Engineer: The target is a MoaD/ThiS family protein from a Candidatus Lokiarchaeota archaeon.

Target sequence: MIMKVEILYFADFKDITGKDREFLELKENTVEGLTSEILSKYNPLKNLIWDEEIKKLKGNISIVINDKLITDKNKGETELIDGDKVAFLLPFAGG

Starting minibinder: MSAEEILEELLERRESFLEFLEQFDGDAARIARAVLKNSPDEEFPKILYHNAREDLLKLAAERR

Co-folded model of the target and the binder:
Amino acid sequence: MIMKVEILYFADFKDITGKDREFLELKENTVEGLTSEILSKYNPLKNLIWDEEIKKLKGNISIVINDKLITDKNKGETELIDGDKVAFLLPFAGG
Amino acid sequence: MSAEEILEELLERRESFLEFLEQFDGDAARIARAVLKNSPDEEFPKILYHNAREDLLKLAAERR
Repeated sequence: MIMKVEILYFADFKDITGKDREFLELKENTVEGLTSEILSKYNPLKNLIWDEEIKKLKGNISIVINDKLITDKNKGETELIDGDKVAFLLPFAGG
Repeated sequence: MSAEEILEELLERRESFLEFLEQFDGDAARIARAVLKNSPDEEFPKILYHNAREDLLKLAAERR
């Protein structure tokens, strides 16, 4: 059975990918697995969402999975299932 | 009232924004609802404006 998720691209994600959304087959069915797939495909996204020092998603990135907002530091371990719709949300920078 | 003015007004009040979103089922509405339900008052306007402004303006325009 092929596991597919739908990733939605907003703001800078849309600009970098050139797409509003994309269906992806995952090797690992977690948020971290999804992250690995999109970073492999769109290297510049690394600067937006990836913390190279700890090898995890940046702590200030929020994830929406279907109707739930996930903000905790273990968000990368969250399991995904076939048909999930996922979005990465950038915090308002700086200030 | 312009779509921009409608959106700015919605960003001021969580409950009004949730009520507005009840009429929509698209992806932007779903994202906005998730943020509104799970973010504090000082955060949800920044998150939604930064990430979904264009999509939410389209929804505000459709309300008329």

Analyst: All structures and outcomes here are computational predictions, not measurements.

Engineer: Is this binder improved by A34->V, K46->E, I47->M and N51->F? On the target, its A34 touches V64 and D67, K46 touches F92, and I47 grazes L89. Its N51 meets L89 and L90, hydrogen-bonding to L90's backbone.

Analyst: It appears not; predicted binding worsens. V34 adds target K68 and M47 reaches P91, but E46 loses contact. F51 meets target F10 and L89, yet its ring cannot make the hydrogen bond, a plausible cost. The start remains the incumbent, our best design so far.

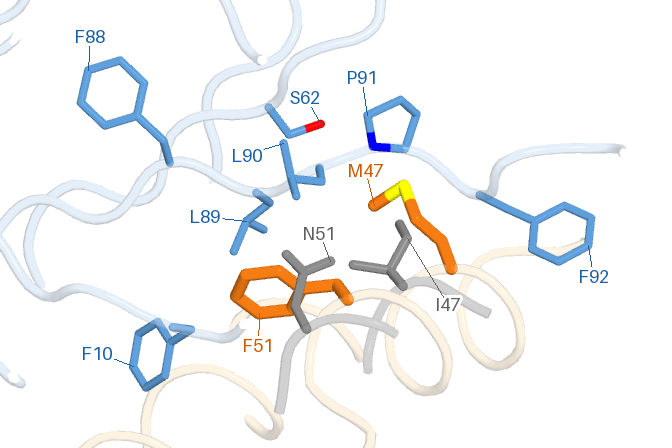
N51->F and I47->M near target F10 and L89 to F92, with old side chains gray, new ones orange and target residues blue. Here and below, any dashes link polar atoms that lie close in one sampled model; the text goes by what most predictions agree on, which may be fewer bonds.

Engineer: Does S39->F with N51->Y retain, exceed or fall short of the incumbent's binding? S39 brushes target L69, and N51 bonds to L90.

Analyst: It falls far short in prediction, with no reliable placement. Tyrosine may be too long to reproduce asparagine's backbone bond.

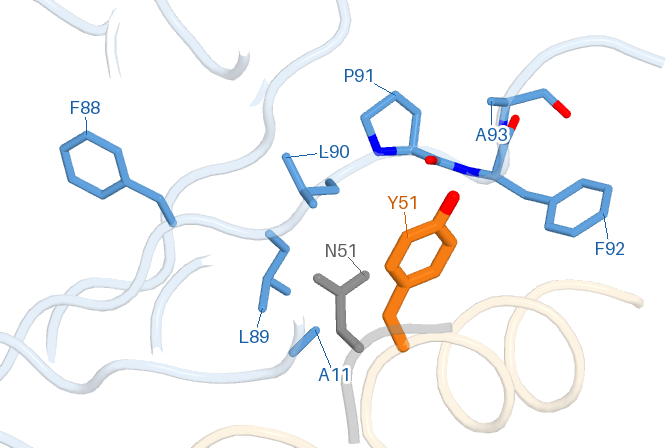
N51->Y, overlaid on the earlier pose, near target L89 and L90.

Engineer: What happens with D27->N, R30->Y, I31->V and N51->H? D27 forms salt bridges with target R21 and K85, R30 touches N66, I31 covers F10, V64 and L89, and N51 bonds to L90.

Analyst: Binding likely drops sharply, and the pose is uncertain. Neutralizing D27 could matter, since its partners are both positive.

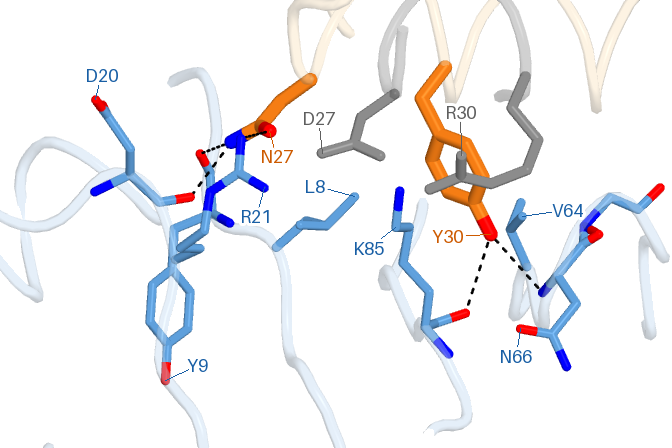
R30->Y and D27->N near target R21, N66 and K85.

Engineer: Predict the consequence of R30->A, I31->L, A34->D and N38->E. The originals touch, respectively, target N66, the hydrophobic F10/V64/L89 patch, V64 and D67, and L69.

Analyst: Probably much weaker engagement, without a dependable pose. The added acids may be repelled by target D67.

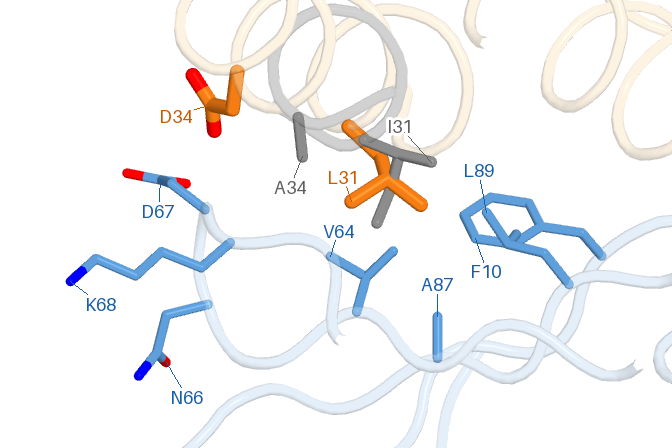
I31->L and A34->D near target F10, V64 and D67.

Engineer: Do R30->K, V35->L, N38->T and D55->S improve the binder? R30 touches target N66, V35 grazes L69 and L89, N38 meets L69, and D55 meets F10.

Analyst: It appears not; predicted binding is far worse. No trustworthy complex emerges, so contacts cannot explain why.

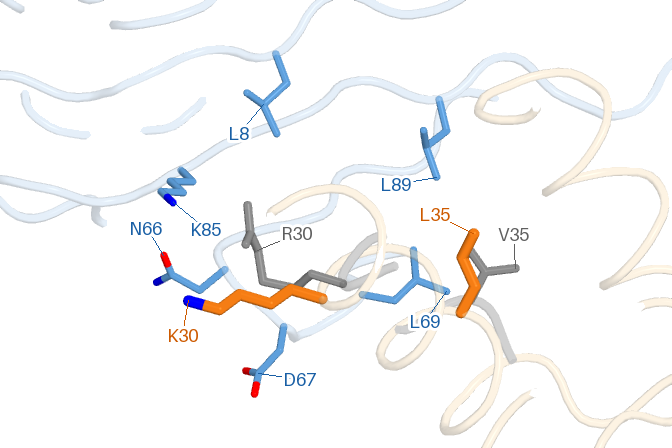
R30->K and V35->L near target N66, L69 and L89.

Engineer: How do D27->Y, R30->Q, I47->M and N51->F compare with the incumbent? D27 pairs with target R21 and K85, R30 touches N66, I47 brushes L89, and N51 bonds to L90.

Analyst: Modelled binding falls far short, with placement unresolved. Giving up both the salt bridges and the backbone bond is a likely reason.

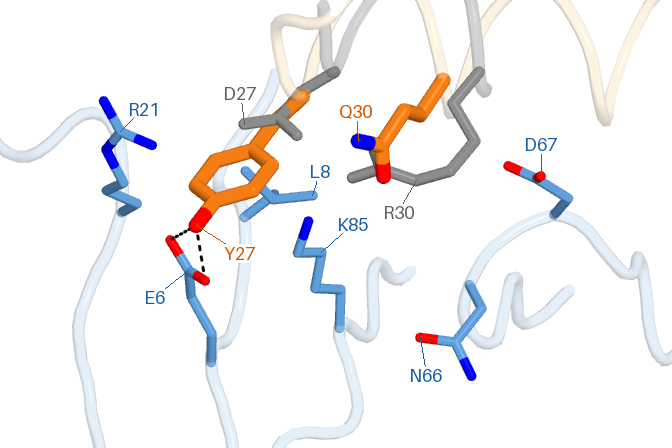
D27->Y and R30->Q near target R21, N66 and K85.

Engineer: What happens with D25->S, N38->G, I47->V and H50->R? D25 has no lasting contact, N38 touches target L69, I47 grazes L89, and H50 rests against L90 and F92.

Analyst: Binding likely goes up, and all four carry forward. R50 keeps histidine's contacts and adds a salt bridge to target D12, while V47 settles against L89. G38 only skims target L69, and S25 stays free. Arginine's long, positive side chain plausibly helps, though its effect is not isolated.

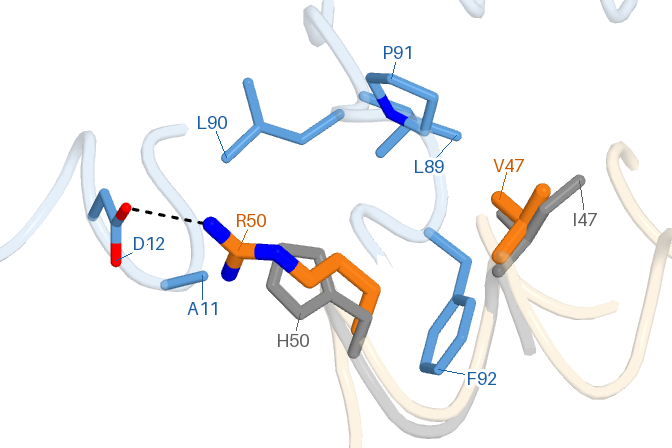
H50->R and I47->V near target D12, L89, L90 and F92.

Engineer: Predict the effect of S39->M and Y49->M. S39 just reaches target L69; Y49 has no stable partner.

Analyst: Probably stronger engagement, so both join the incumbent. M39 lies against target L69, where a flexible, nonpolar chain should suit leucine better than serine does. M49 makes no lasting contact but could contribute indirectly.

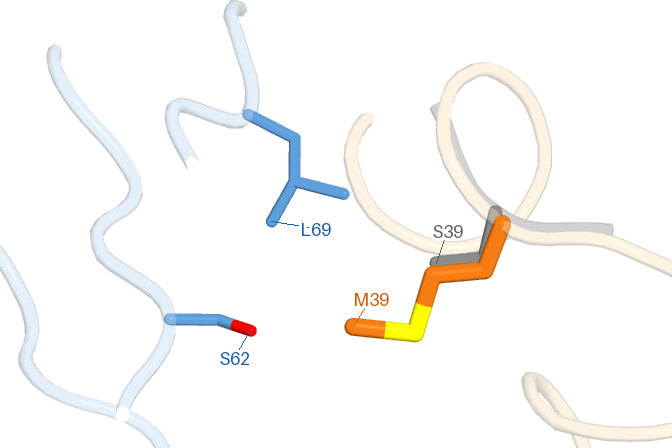
S39->M near target S62 and L69.

Engineer: Is the binder improved by D27->W, A28->I, G38->W and K46->W? D27 touches target L8 and bridges R21 and K85, A28 grazes F10, G38 skims L69, and K46 meets F92.

Analyst: It appears not; computed binding worsens greatly. The new residues contact target L8, F10, L69 and F92 respectively, but both salt bridges vanish and binder D55 leaves F10. Hydrophobic bulk seemingly cannot replace charge pairing.

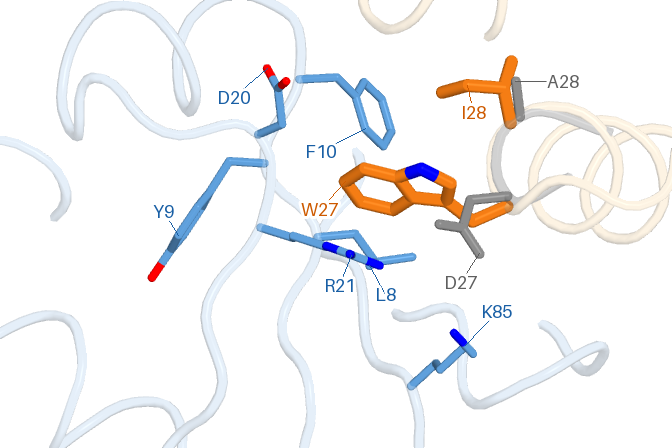
D27->W and A28->I near target L8, F10, R21 and K85.

Engineer: Does K46->M with N51->D match, beat or trail the incumbent? K46 touches target F92, and N51 bonds to L90.

Analyst: It is predicted to trail badly, with no settled pose. Aspartate has asparagine's size but is charged and lacks its hydrogen-bond donor, which this site may need.

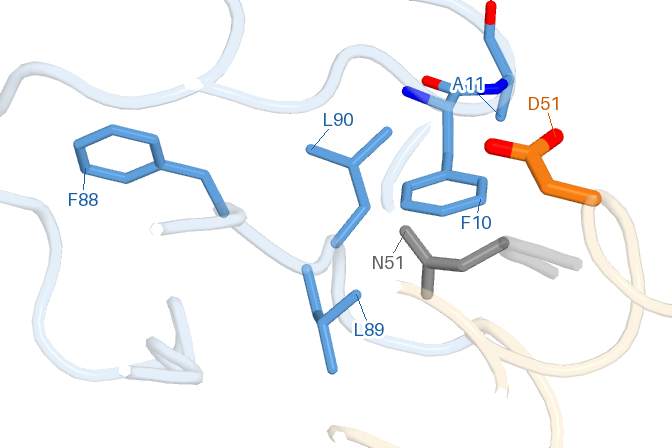
N51->D, overlaid on the earlier pose, near target L89 and L90.

Engineer: What happens with E9->Q, I31->T, A52->F and A60->I? Only I31 has steady contacts, with target F10, V64 and L89.

Analyst: Binding likely rises, and all four are kept. T31 holds the same partners, while F52 gains target F10 and L89. Binder D55 leaves F10 and pairs with target K14; Q9 and I60 stay clear. Aromatic coverage of the hydrophobic patch may help, but the gain belongs to the group.

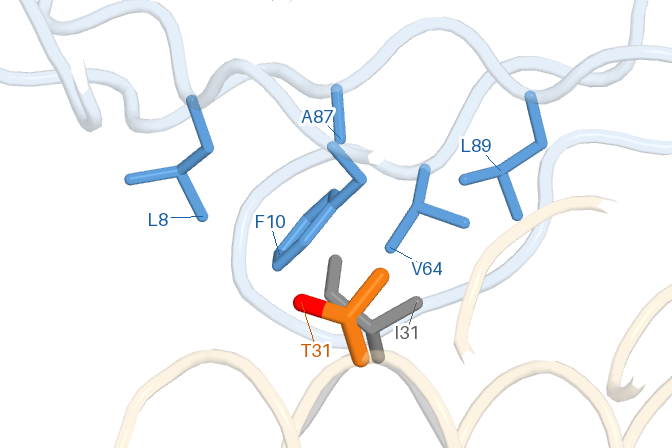
I31->T near target F10, V64 and L89.

Engineer: Predict the consequence of D27->E, R50->H, F52->D and D55->E. D27 pairs with target R21 and K85, R50 with D12, and D55 with K14; F52 covers F10 and L89.

Analyst: Probably far weaker engagement, with no credible placement. Histidine likely forfeits the pairing with target D12, and aspartate would put charge against a nonpolar patch.

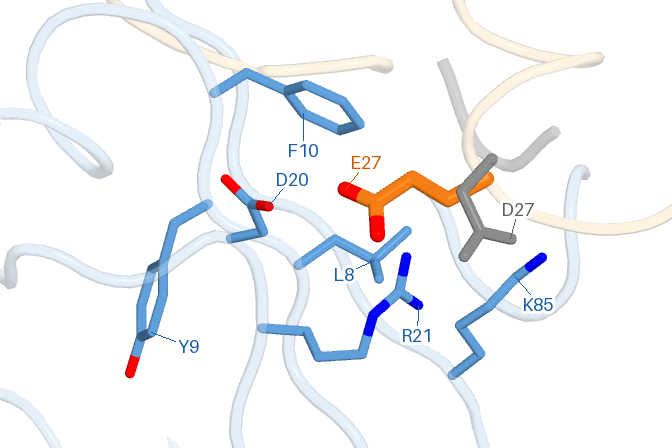
D27->E, overlaid on the earlier pose, near target R21 and K85.

Engineer: Do A3->V and R63->A improve the binder? Neither original steadily touches the target.

Analyst: It appears not; predicted binding is about the same. The replacements also sit outside the interface, presumably explaining this, and neither is kept.

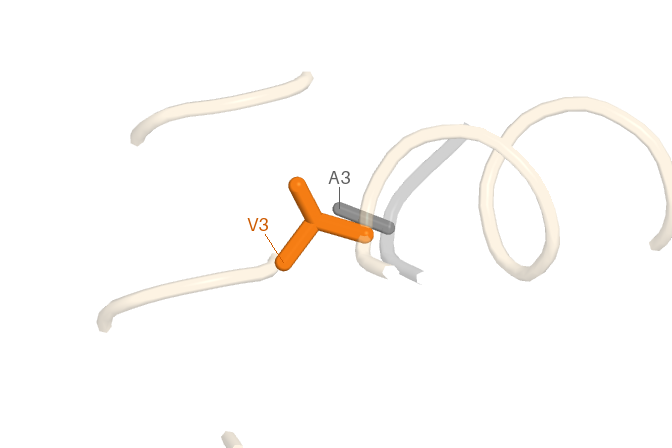
A3->V, with no target residue close enough to draw.

Engineer: Where do R30->E, V47->T, R50->Q and N51->D stand against the incumbent? R30 now forms a salt bridge with target D67, V47 grazes L89 and L90, R50 pairs with D12, and N51 bonds to L90.

Analyst: Far short in predicted binding, and without a reliable pose. Removing two arginines while adding two acids probably suits target D67 and D12 poorly.

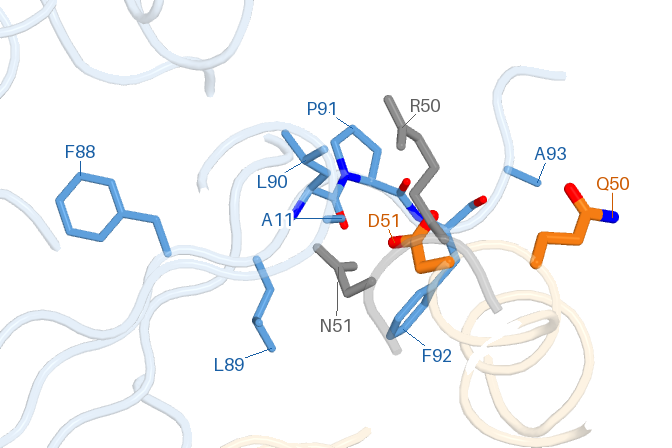
N51->D and R50->Q near target L89, L90 and F92.

Engineer: What happens with T31->I and M49->K? T31 touches target F10, V64 and L89; M49 has no regular partner.

Analyst: Binding likely goes down. I31 keeps those partners and K49 gains none, while binder A34 loses target D67. The contacts offer little explanation, and either change could be responsible.

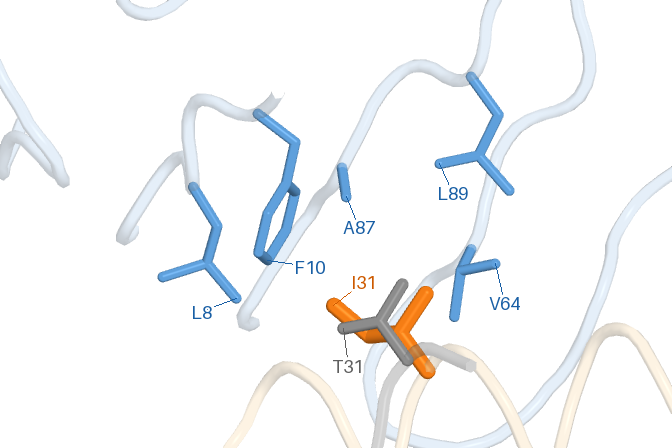
T31->I near target F10, V64 and L89.

Engineer: Predict this round: D27->E, A28->S, A34->M and K46->Q. D27 bridges target R21 and K85, A28 brushes F10, A34 meets V64, D67 and K68, and K46 touches F92.

Analyst: Probably weaker engagement. E27 keeps target K85 but loses R21, M34 loses K68, S28 meets F10, and Q46 retains F92. Binder R30 trades packing against target D67 for a bond to N66's backbone, and T31 loses L89. Longer side chains at 27 and 34 may displace their helix.

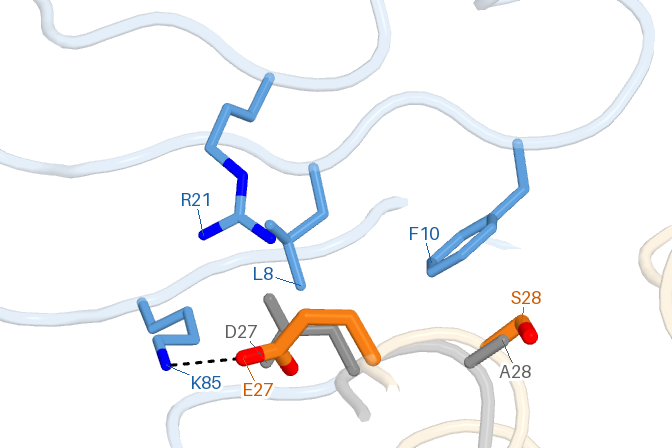
D27->E and A28->S near target F10, R21 and K85.

Engineer: Is the binder improved by D27->E, A34->L, V47->A and F52->W? D27 bridges target R21 and K85, A34 meets V64, D67 and K68, V47 skims L89 and L90, and F52 covers F10 and L89.

Analyst: It appears not; expected binding is much worse, and the pose is unresolved. Enlarging three interface residues may crowd a close fit.

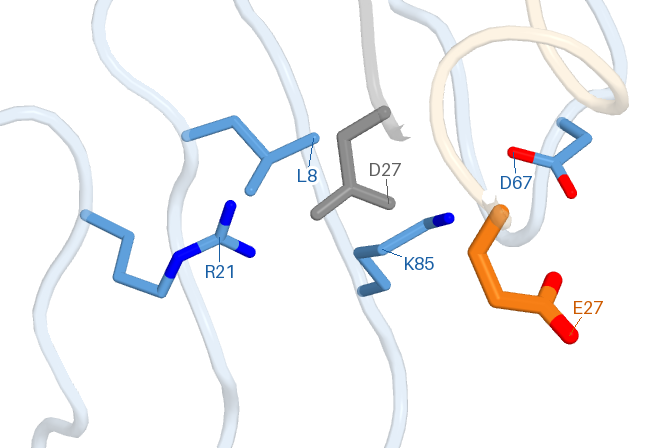
D27->E, overlaid on the earlier pose, near target L8, R21 and K85.

Engineer: Do A28->M, A34->G, V35->Q and G38->E match, beat or trail the incumbent? A34 touches target V64, D67 and K68; the others graze F10, L89 and L69 respectively.

Analyst: They trail far behind in prediction. M28, Q35 and E38 press closer to those partners and V47 gains target F92, but G34 hardly makes contact and M39 loses L69. Those losses, and polar groups beside leucines, may outweigh the additions.

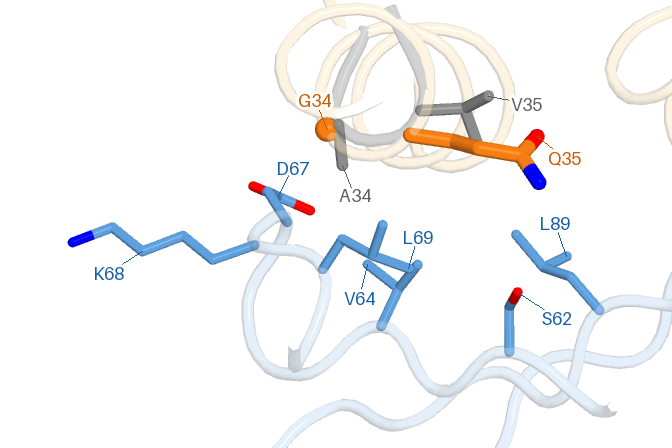
A34->G and V35->Q near target V64, D67, L69 and L89.

Engineer: Which design is best overall?

Analyst: The incumbent, predicted to bind far better than the start. It carries E9->Q, D25->S, I31->T, N38->G, S39->M, I47->V, Y49->M, H50->R, A52->F and A60->I.

Final sequence: MSAEEILEQLLERRESFLEFLEQFSGDAARTARAVLKGMPDEEFPKVLMRNFREDLLKLIAERR

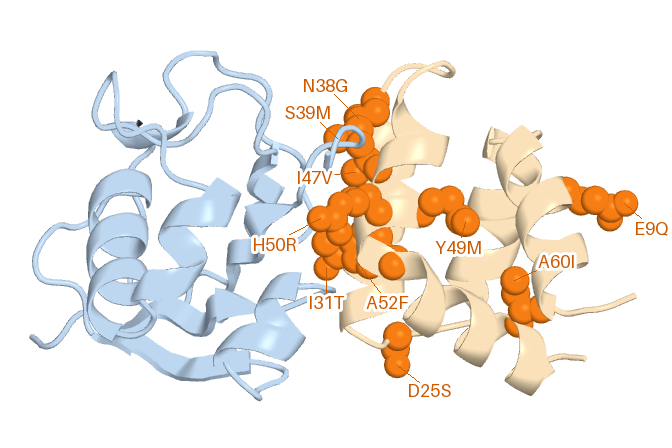
The final complex, with the target pale blue, the binder pale orange and side chains that differ from the start as orange spheres.

Engineer: What does this target want from a binder?

Analyst: The predictions favor a snug nonpolar center: binder T31 and aromatic F52 over target F10 and L89, small A34 against V64, and flexible M39 on L69. They favor an amide at binder position 51 to bond with target L90's backbone, and retain K46 beside target F92. Around these sit complementary charges: binder D27 with target R21 and K85, R30 with D67, R50 with D12, and D55 with K14.

They disfavor replacing N51, neutralizing or lengthening D27, resizing A34, and placing acids beside the target's acidic or hydrophobic residues. Every round combines changes, so each preference remains an inference.